# Fitting a minibinder to a strand edge and helix of an acyl-CoA thioester hydrolase

This site on a bacterial acyl-CoA thioester hydrolase posed a mixed chemical problem. A strand edge offered backbone hydrogen bonds among charged and hydrophobic side chains, while a nearby helix and loop set acids and bases beside aliphatic and aromatic surface. A binder had to cover the greasy parts while accommodating the charges between them. All structures and binding outcomes here were predicted by computation, and none came from an assay.

Target sequence: MKAKALLSATTELEVQFFDVDSMRVVWHGNYVKYLEVARCELLKLFDYNYLQMEASGYMWPIVDMRIKYVASAKLSEWITIEASLVEYQTRIKIDYIVRDKTTQKILTKAHTIQVAVEMSTGEMSFNTPQCLLDKLAPFLDKE

Starting minibinder, 77 residues: MRIAVEVLPGIRLVITAAMVEFVRAMLKSRFGSPEEAEERVVRQMRRSFRREGVSEEDIDIAEALLRGMFEFVLRNQ

Backbone model:
């Protein structure tokens, strides 16, 4: 059962020739890049992408990830990647669903967990920095 | 329950029939050893990702996932 997301972003892209093998099926590693794109689009919604993270004095390494390849995508198919922010109070947890745009079949499911690391000390923070909570505040008031 | 393999600390790959079938098909259709196929796929993926501006963190994760897929299939033939 999935936790309810605070907010989500959906990215659409067309599977490219360089994403597939000779059988015209997406290399499974390419889903990592698709997830990164969707993650960046989600972070933009509250103005906390990687440049803003760095400017705030924090890095946000991925410390946990689970990825499950359910079905394959083929050359020239369009896919959607929905990235959903499901935890933000102590760490950033994002759930991802990759679907075939036309059939809505699930192709890949994943999650990532990122934690704040102070750039000046290298110390991991067990609570989300206030700078991020401030950027999320408009969404929290709306449920 | 599903089998998962930890390919890097905290990074887990869920083993599925779709993944296993894909890797087996790739290995069967390629000329050369399985190890040569793995290295070529990883090299091509890393080159492509860098061209597209993928972060080094995600490139390293993608490599570990690919290597885990190959190694699982080769060990469990």
């Amino acid at each position: 059962m999935k936790a309810k997301a605070l907010l989500s972003a959906t990215t659409e892209l067309e599977v490219q020739f360089f994403d597939v093998d000779s059988m015209r099926v997406v290399w499974h590693g390419n889903y990592v890049k698709y997830l990164e794109v969707a993650r960046c689009e989600l972070l933009k919604l509250f103005d906390y992408n990687y440049l803003q993270m760095e400017a705030s004095g924090y890095m946000w390494p991925i410390v946990d990830m689970r990825i499950k390849y359910v079905a394959s995508a083929k050359l020239s198919e369009w896919i959607t990647i929905e990235a959903s922010l499901v935890e933000y109070q102590t760490r950033i947890k994002i759930d991802y669903i990759v679907r075939d745009k036309t059939t809505q079949k699930i192709l890949t499911k994943a999650h990532t967990i990122q934690v704040a690391v102070e750039m000046s000390t290298g110390e991991m923070s067990f609570n989300t920095p206030q700078c991020l909570l401030d950027k999320l505040a408009p969404f929290l008031d709306k449920e | 329950m599903r089998i998962a393999v930890e390919v890097l600390p905290g990074i887990r790959l869920v083993i599925t029939a779709a993944m296993v079938e894909f890797v087996r098909a790739m290995l069967k259709s390629r000329f050369g050893s399985p190890e040569e196929a793995e290295e070529r796929v990883v090299r091509q993926m890393r080159r492509s990702f860098r061209r597209e501006g993928v972060s080094e963190e995600d490139i390293d994760i993608a490599e570990a996932l690919l290597r885990g897929m190959f190694e699982f299939v080769l060990r469990n033939q």

In the starting model, the binder's second strand paired with target Met65 and Ile67. Its first helix lay against target Trp27 and His28, and its other two helices covered the region around target Val32 and Lys33. Each design was made from the best one so far, the incumbent.

## The paired strand and its hydrophobic neighbours

When R12K and L13V went into the binder, predicted affinity fell sharply. Both sat on the second strand, where Arg12 had made a salt bridge with target Asp64 and backbone hydrogen bonds with Met65 and Ile67, and binder Leu13 had touched target Tyr69. Lysine kept the charge and valine the hydrophobicity, yet the variant could not be placed reliably. Either change of shape might have been responsible.

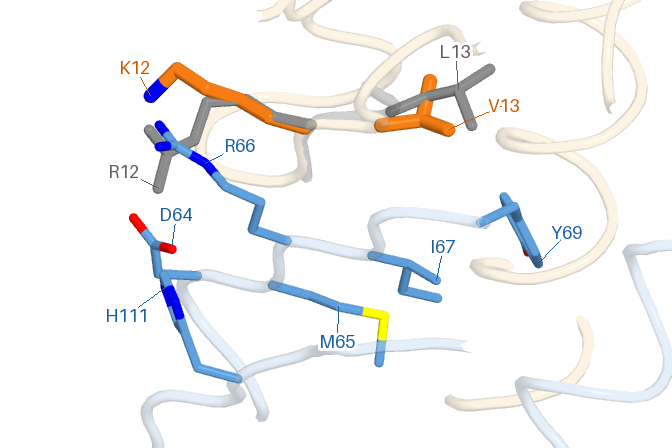
R12K and L13V near target Asp64, Arg66 and Tyr69, with old side chains in gray, new ones in orange and target residues in blue. Here and below, any dashes link polar atoms that lie close in one sampled model; the text follows the consensus of the predictions, so the two can differ.

In modelled binding, the M69A variant was severely impaired. Binder Met69, on the third helix, had rested against target His28 and Tyr69. No dependable pose emerged with alanine, whose methyl group was probably too short to reach those rings.

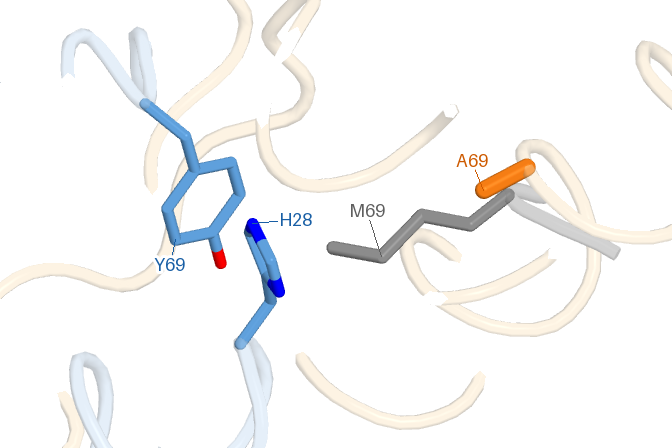
M69A laid onto the earlier pose, beside target His28 and Tyr69.

Engineered into the incumbent, F22M was predicted to loosen binding. Phe22, on the binder's first helix, had contacted target Asp21, Val25, Trp27 and His28. Methionine replaced a rigid ring with a flexible but still bulky chain; with the variant's placement uncertain, the contacts did not establish why it did worse.

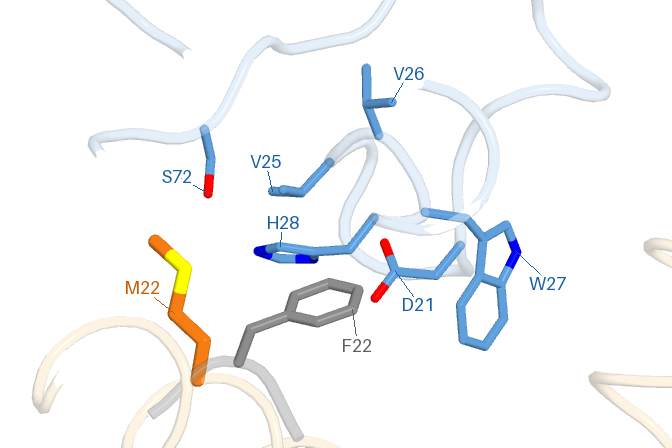
F22M laid onto the earlier pose, among target Asp21, Val25, Trp27 and His28.

With R12E and M69H in the binder, computed affinity dropped steeply, and the complex had no well-defined arrangement. Glutamate put an acid where arginine had paired with target Asp64, and histidine put a polar ring where methionine had met target His28 and Tyr69. Both were plausible liabilities, but their effects could not be separated.

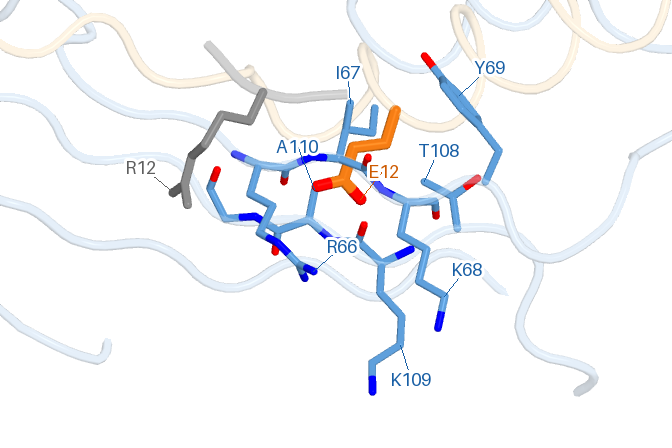
R12E laid onto the earlier pose, with target Arg66, Lys68 and His111.

The M69V variant was also badly impaired in predicted binding, and gave no trustworthy pose. Valine is hydrophobic but short, and its branching suits a helix poorly. Together with the alanine result, this suggested that contact with target His28 and Tyr69 depended on methionine's reach and flexibility.

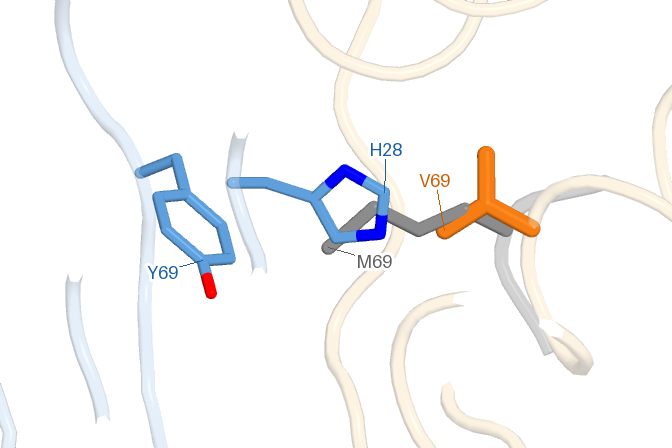
M69V beside target His28 and Tyr69.

Introduced into the incumbent, I61Y greatly weakened modelled binding. Ile61, on the binder's third helix, had fitted among target Val32, Ile62 and Met65. That hydrophobic recess may have had no room for a ring tipped with a hydroxyl, although there was no reliable structure to confirm it.

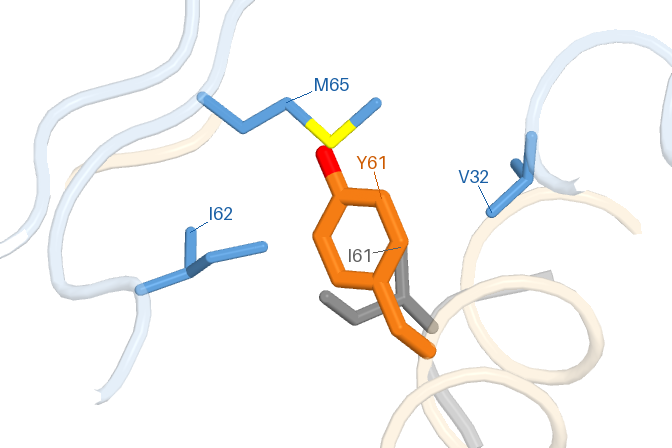
I61Y laid onto the earlier pose, among target Val32, Ile62 and Met65.

When V14E and M19T were put in together, expected affinity fell a long way. The binder's strand residue Val14 had lain along target Arg66, Ile67 and Lys68, and its first-helix Met19 against target His28. Glutamate might have seemed a match for the basic pair, but no clear binding mode emerged. Losing a good strand former or shortening the helix side chain could each have contributed.

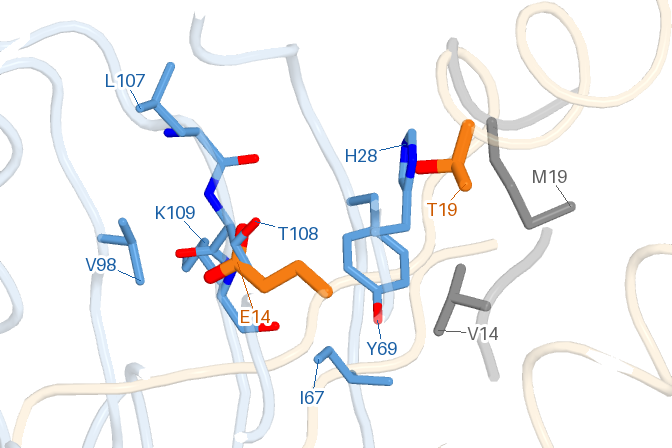
V14E and M19T laid onto the earlier pose, with target His28, Ile67 and Tyr69.

For the I11G variant, predicted binding was much poorer and the pose unresolved. Binder Ile11 had covered target Met65 at the start of the paired strand. Glycine removed that side chain and probably made the backbone too flexible to pair well. The starting design remained the incumbent.

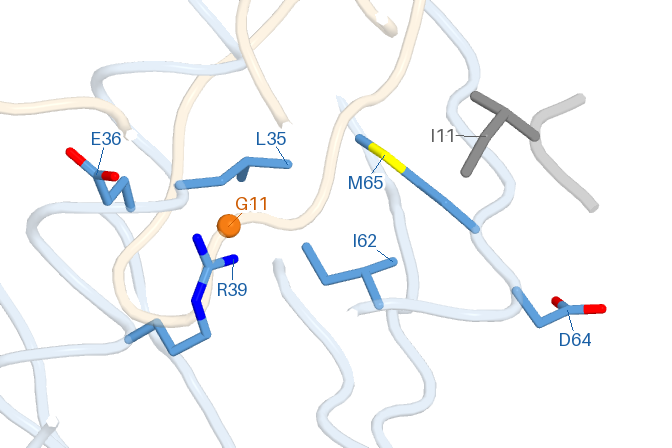
I11G laid onto the earlier pose, with target Ile62, Asp64 and Met65.

## Charges on the target's strand and helix

Engineered into the incumbent, R2E tightened predicted binding. Arg2, near the binder's amino terminus, had sat close to two other positive charges, target Arg66 and Lys68. Glutamate formed salt bridges with both and kept the packing against Lys68, so the gain most likely came from turning repulsion into attraction. Binder Phe49 lost its contact with target Gly29, but R2E was carried forward.

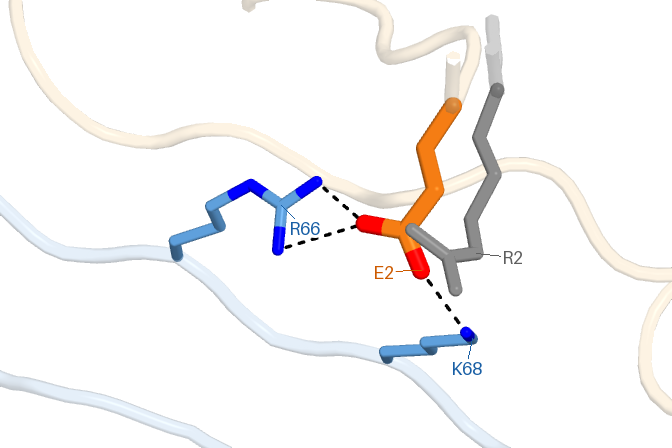
R2E beside target Arg66 and Lys68.

When V54R and D58W were added, computed affinity rose substantially. In the loop before the binder's third helix, Arg54 kept valine's contact with target Lys33 and added a salt bridge to Glu36. On that helix, Asp58 had paired with target Arg39 but also sat near the like-charged Glu36. Tryptophan gave up the salt bridge and spread across target Val32, Leu35, Glu36, Arg39, Ile62 and Thr112.

Elsewhere, binder Ser55 gained contact with target Tyr50 and binder Phe70 with target Trp27, while binder Ile61 left target Val32. Better charge matching and broader burial probably helped, though neither mutation was tested alone. Both joined R2E in the incumbent.

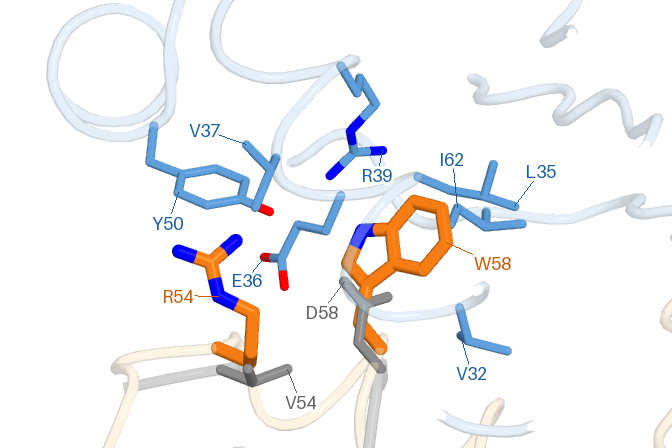
V54R and D58W with target Val32, Leu35, Glu36, Arg39, Tyr50 and Ile62.

In predicted binding, the variant with A4R and R54F was heavily impaired. Ala4, on the binder's first strand, had only grazed target Arg66, and arginine brought a like charge close to it. Binder Phe54 still lay against target Lys33 and Glu36 but could not form the salt bridge. Both changes looked electrostatically unfavorable, and among several shifts elsewhere, new hydrogen bonds from binder Trp58 to target Glu36 and Tyr50 evidently did not compensate.

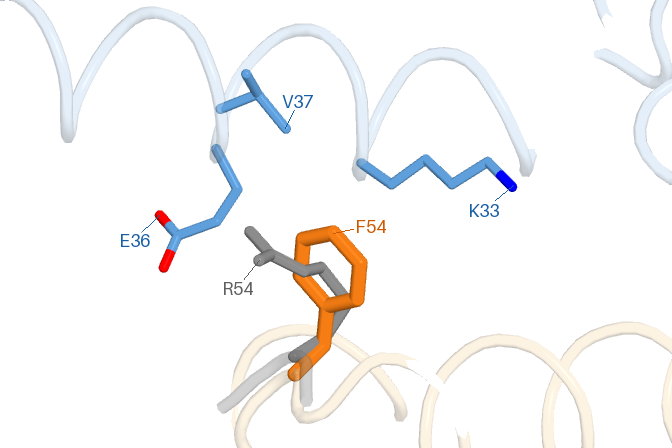
R54F beside target Lys33, Glu36 and Val37.

## The strand ends and the rim of the site

Built into the incumbent, T16F loosened modelled binding drastically. Thr16, in the loop after the binder's paired strand, had touched target Lys68 and hydrogen-bonded to the backbone of Tyr69. The variant adopted a different pose, with Phe16 against target Val63, Val115 and Met124. The small polar residue had perhaps helped to hold the strand in register.

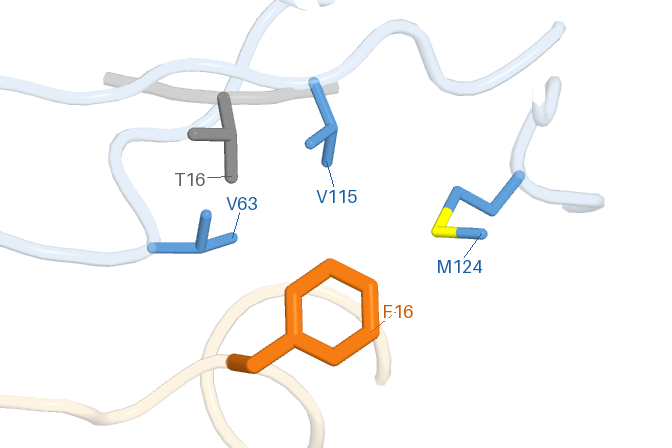
T16F with target Val63, Val115 and Met124, the old binder laid onto the new pose.

With I11K and R54V in the binder, predicted affinity fell steeply, and no convincing complex was found. Lysine put a charge where isoleucine had covered target Met65, and valine removed the partner of target Glu36. Valine had been compatible with the starting pose, which cast some suspicion on the lysine without isolating it.

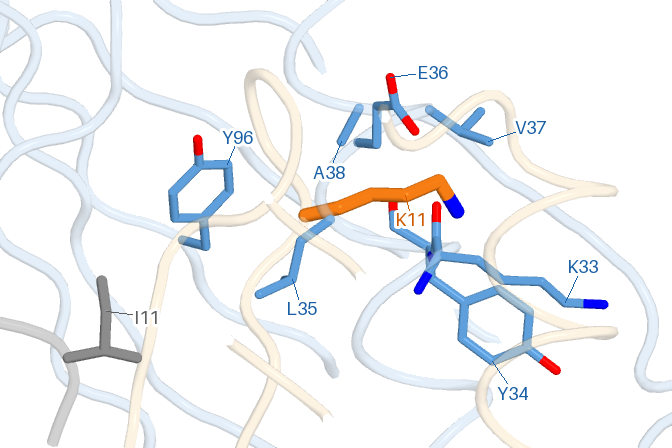
I11K laid onto the earlier pose, with target Lys33, Leu35, Glu36 and Tyr96.

The V23M variant was impaired in computed binding. Val23, on the binder's first helix, had made no persistent target contact, and methionine only brushed target His28. Binder Arg30 gained contact with target Trp27, while binder Phe22 lost both Trp27 and Asp21, suggesting that the longer side chain disturbed its neighbours for little return.

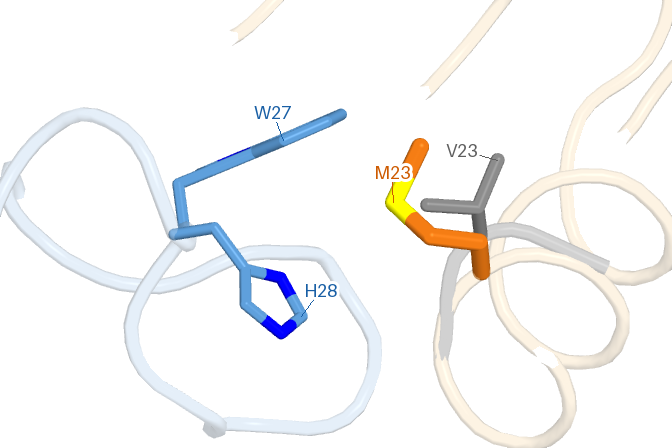
V23M near target Trp27 and His28.

Introduced together, T16F and E52G greatly weakened predicted binding and left the pose undetermined. The binder again lost the hydroxyl available to the backbone of target Tyr69, along with second-helix Glu52, which had formed a salt bridge with target Lys33 while lying near the acidic Asp19. Because T16F had been so damaging alone, little could be inferred about the glycine.

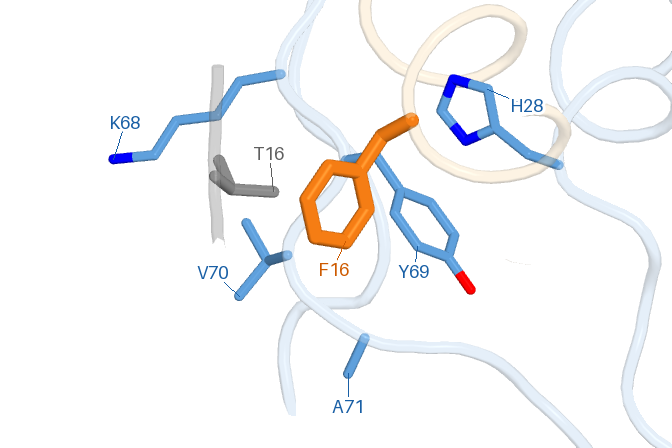
T16F laid onto the earlier pose, beside target Lys68, Tyr69 and Val70.

When E57S went into the binder, expected affinity fell. Glu57, on the third helix, had lain against target Ile62 and hydrogen-bonded to its backbone. Serine made no lasting contact, presumably because it could not reach, and neighbouring binder Trp58 lost touch with target Thr112.

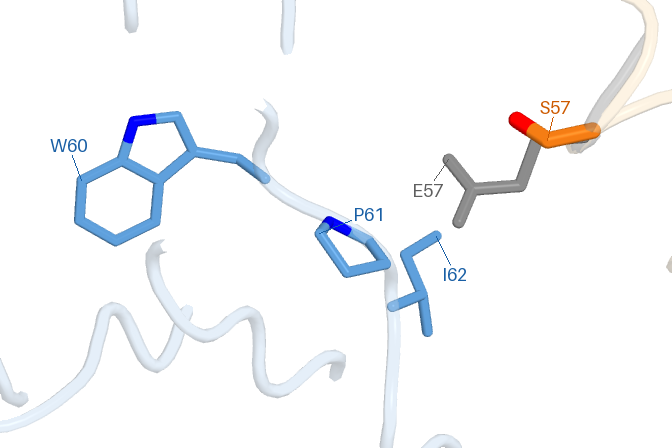
E57S near target Trp60, Pro61 and Ile62.

## The aromatic patch facing the first helix

In modelled binding, the M19F variant was far weaker. Binder Met19 had no consistent target contact in this incumbent, whereas phenylalanine reached target His28 and Tyr69. However, binder Phe22, Ser55 and Trp58 lost contact with target Asp21, Tyr50 and Thr112, respectively. Accommodating the ring may have unseated other parts of the interface.

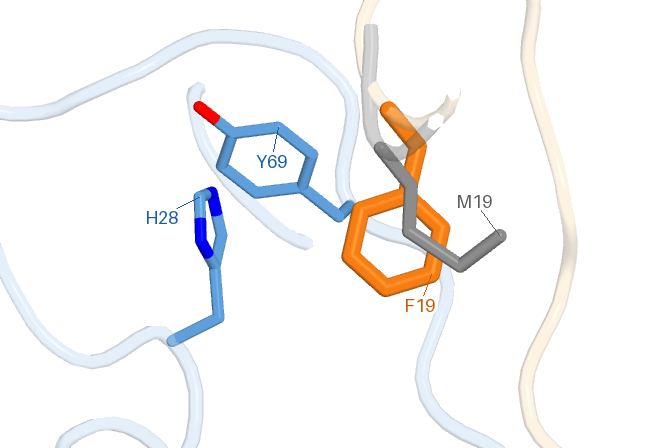
M19F beside target His28 and Tyr69.

Engineered into the incumbent, L13H and A18Q loosened predicted binding severely. The binder's strand residue Leu13 had only skimmed target Ile67 in this background, as its first-helix Ala18 had target Tyr69 and Val70. Such light contacts did not explain the loss, and the variant could not be positioned with confidence. The polar replacements may have fitted poorly against the target or within the binder itself.

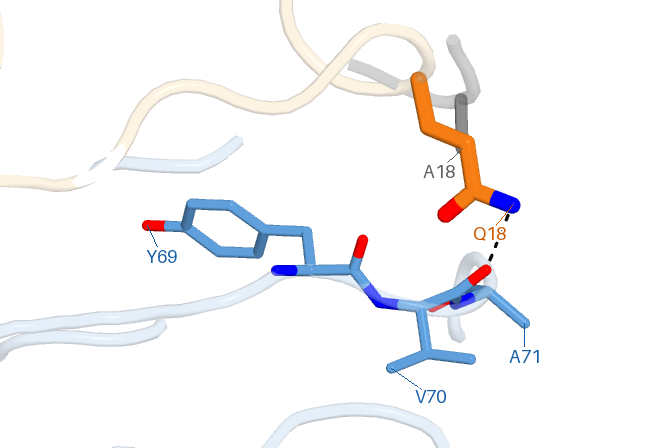
A18Q near target Tyr69, Val70 and Ala71.

When F22G was put into the binder, predicted affinity rose, and the mutation was kept. Phe22 had contacted target Asp21, Val25 and Trp27, while glycine made only glancing contact with Trp27 and His28, so its own contacts did not explain the gain. Removing bulk, which methionine had retained in the earlier background, may have let the first helix settle closer. Consistent with that, the resulting model had binder Val23 against target Trp27 and the backbone of binder Ala18 hydrogen-bonded to target His28.

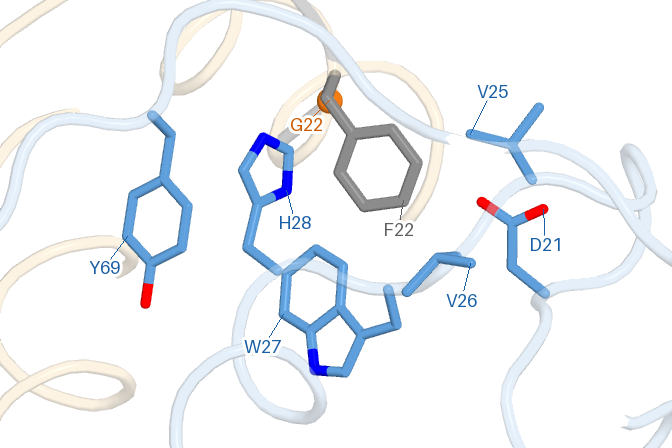
F22G with target Asp21, Val25, Trp27 and His28.

## The whole interface

The best design carried R2E, F22G, V54R and D58W. It was predicted to bind far better than the starting design, with a confidently modelled interface.

Final sequence: MEIAVEVLPGIRLVITAAMVEGVRAMLKSRFGSPEEAEERVVRQMRRSFRREGRSEEWIDIAEALLRGMFEFVLRNQ

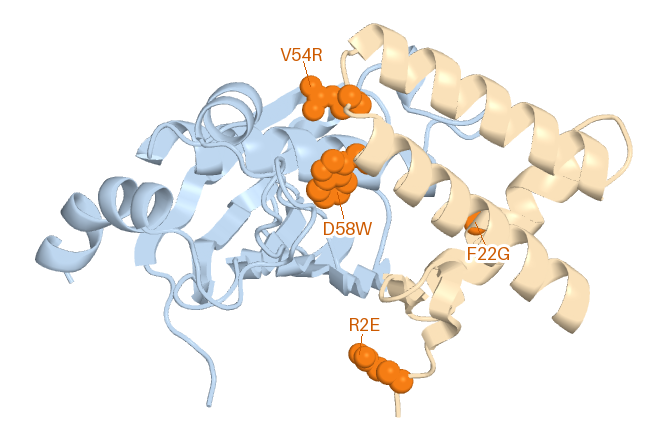
The final complex, with the target in pale blue, the binder in pale orange and side chains that differ from the start as orange spheres.

The predictions favored a binder strand paired with target Met65 and Ile67, with hydrophobic side chains at binder positions 11, 13 and 14 and a small hydrogen-bonding threonine at 16. They also favored local charge matching: an acid at binder position 2 facing target Arg66 and Lys68, and arginines at binder positions 12 and 54 facing target Asp64 and Glu36. Of those charges, only the acid was tested alone.

On the binder's third helix, the preferred set was a glutamate at 57 long enough to reach the backbone of target Ile62, a broad tryptophan at 58 (introduced with Arg54), an aliphatic isoleucine at 61 and a long, flexible methionine at 69. The first helix did better with glycine at 22 and worse with larger residues at 19 or 23. Overall, the models argued against like charges beside the target's basic strand residues, shortened side chains at binder positions 11, 57 and 69, and aromatic rings at 16, 19 or 61, even where a ring made new contacts of its own.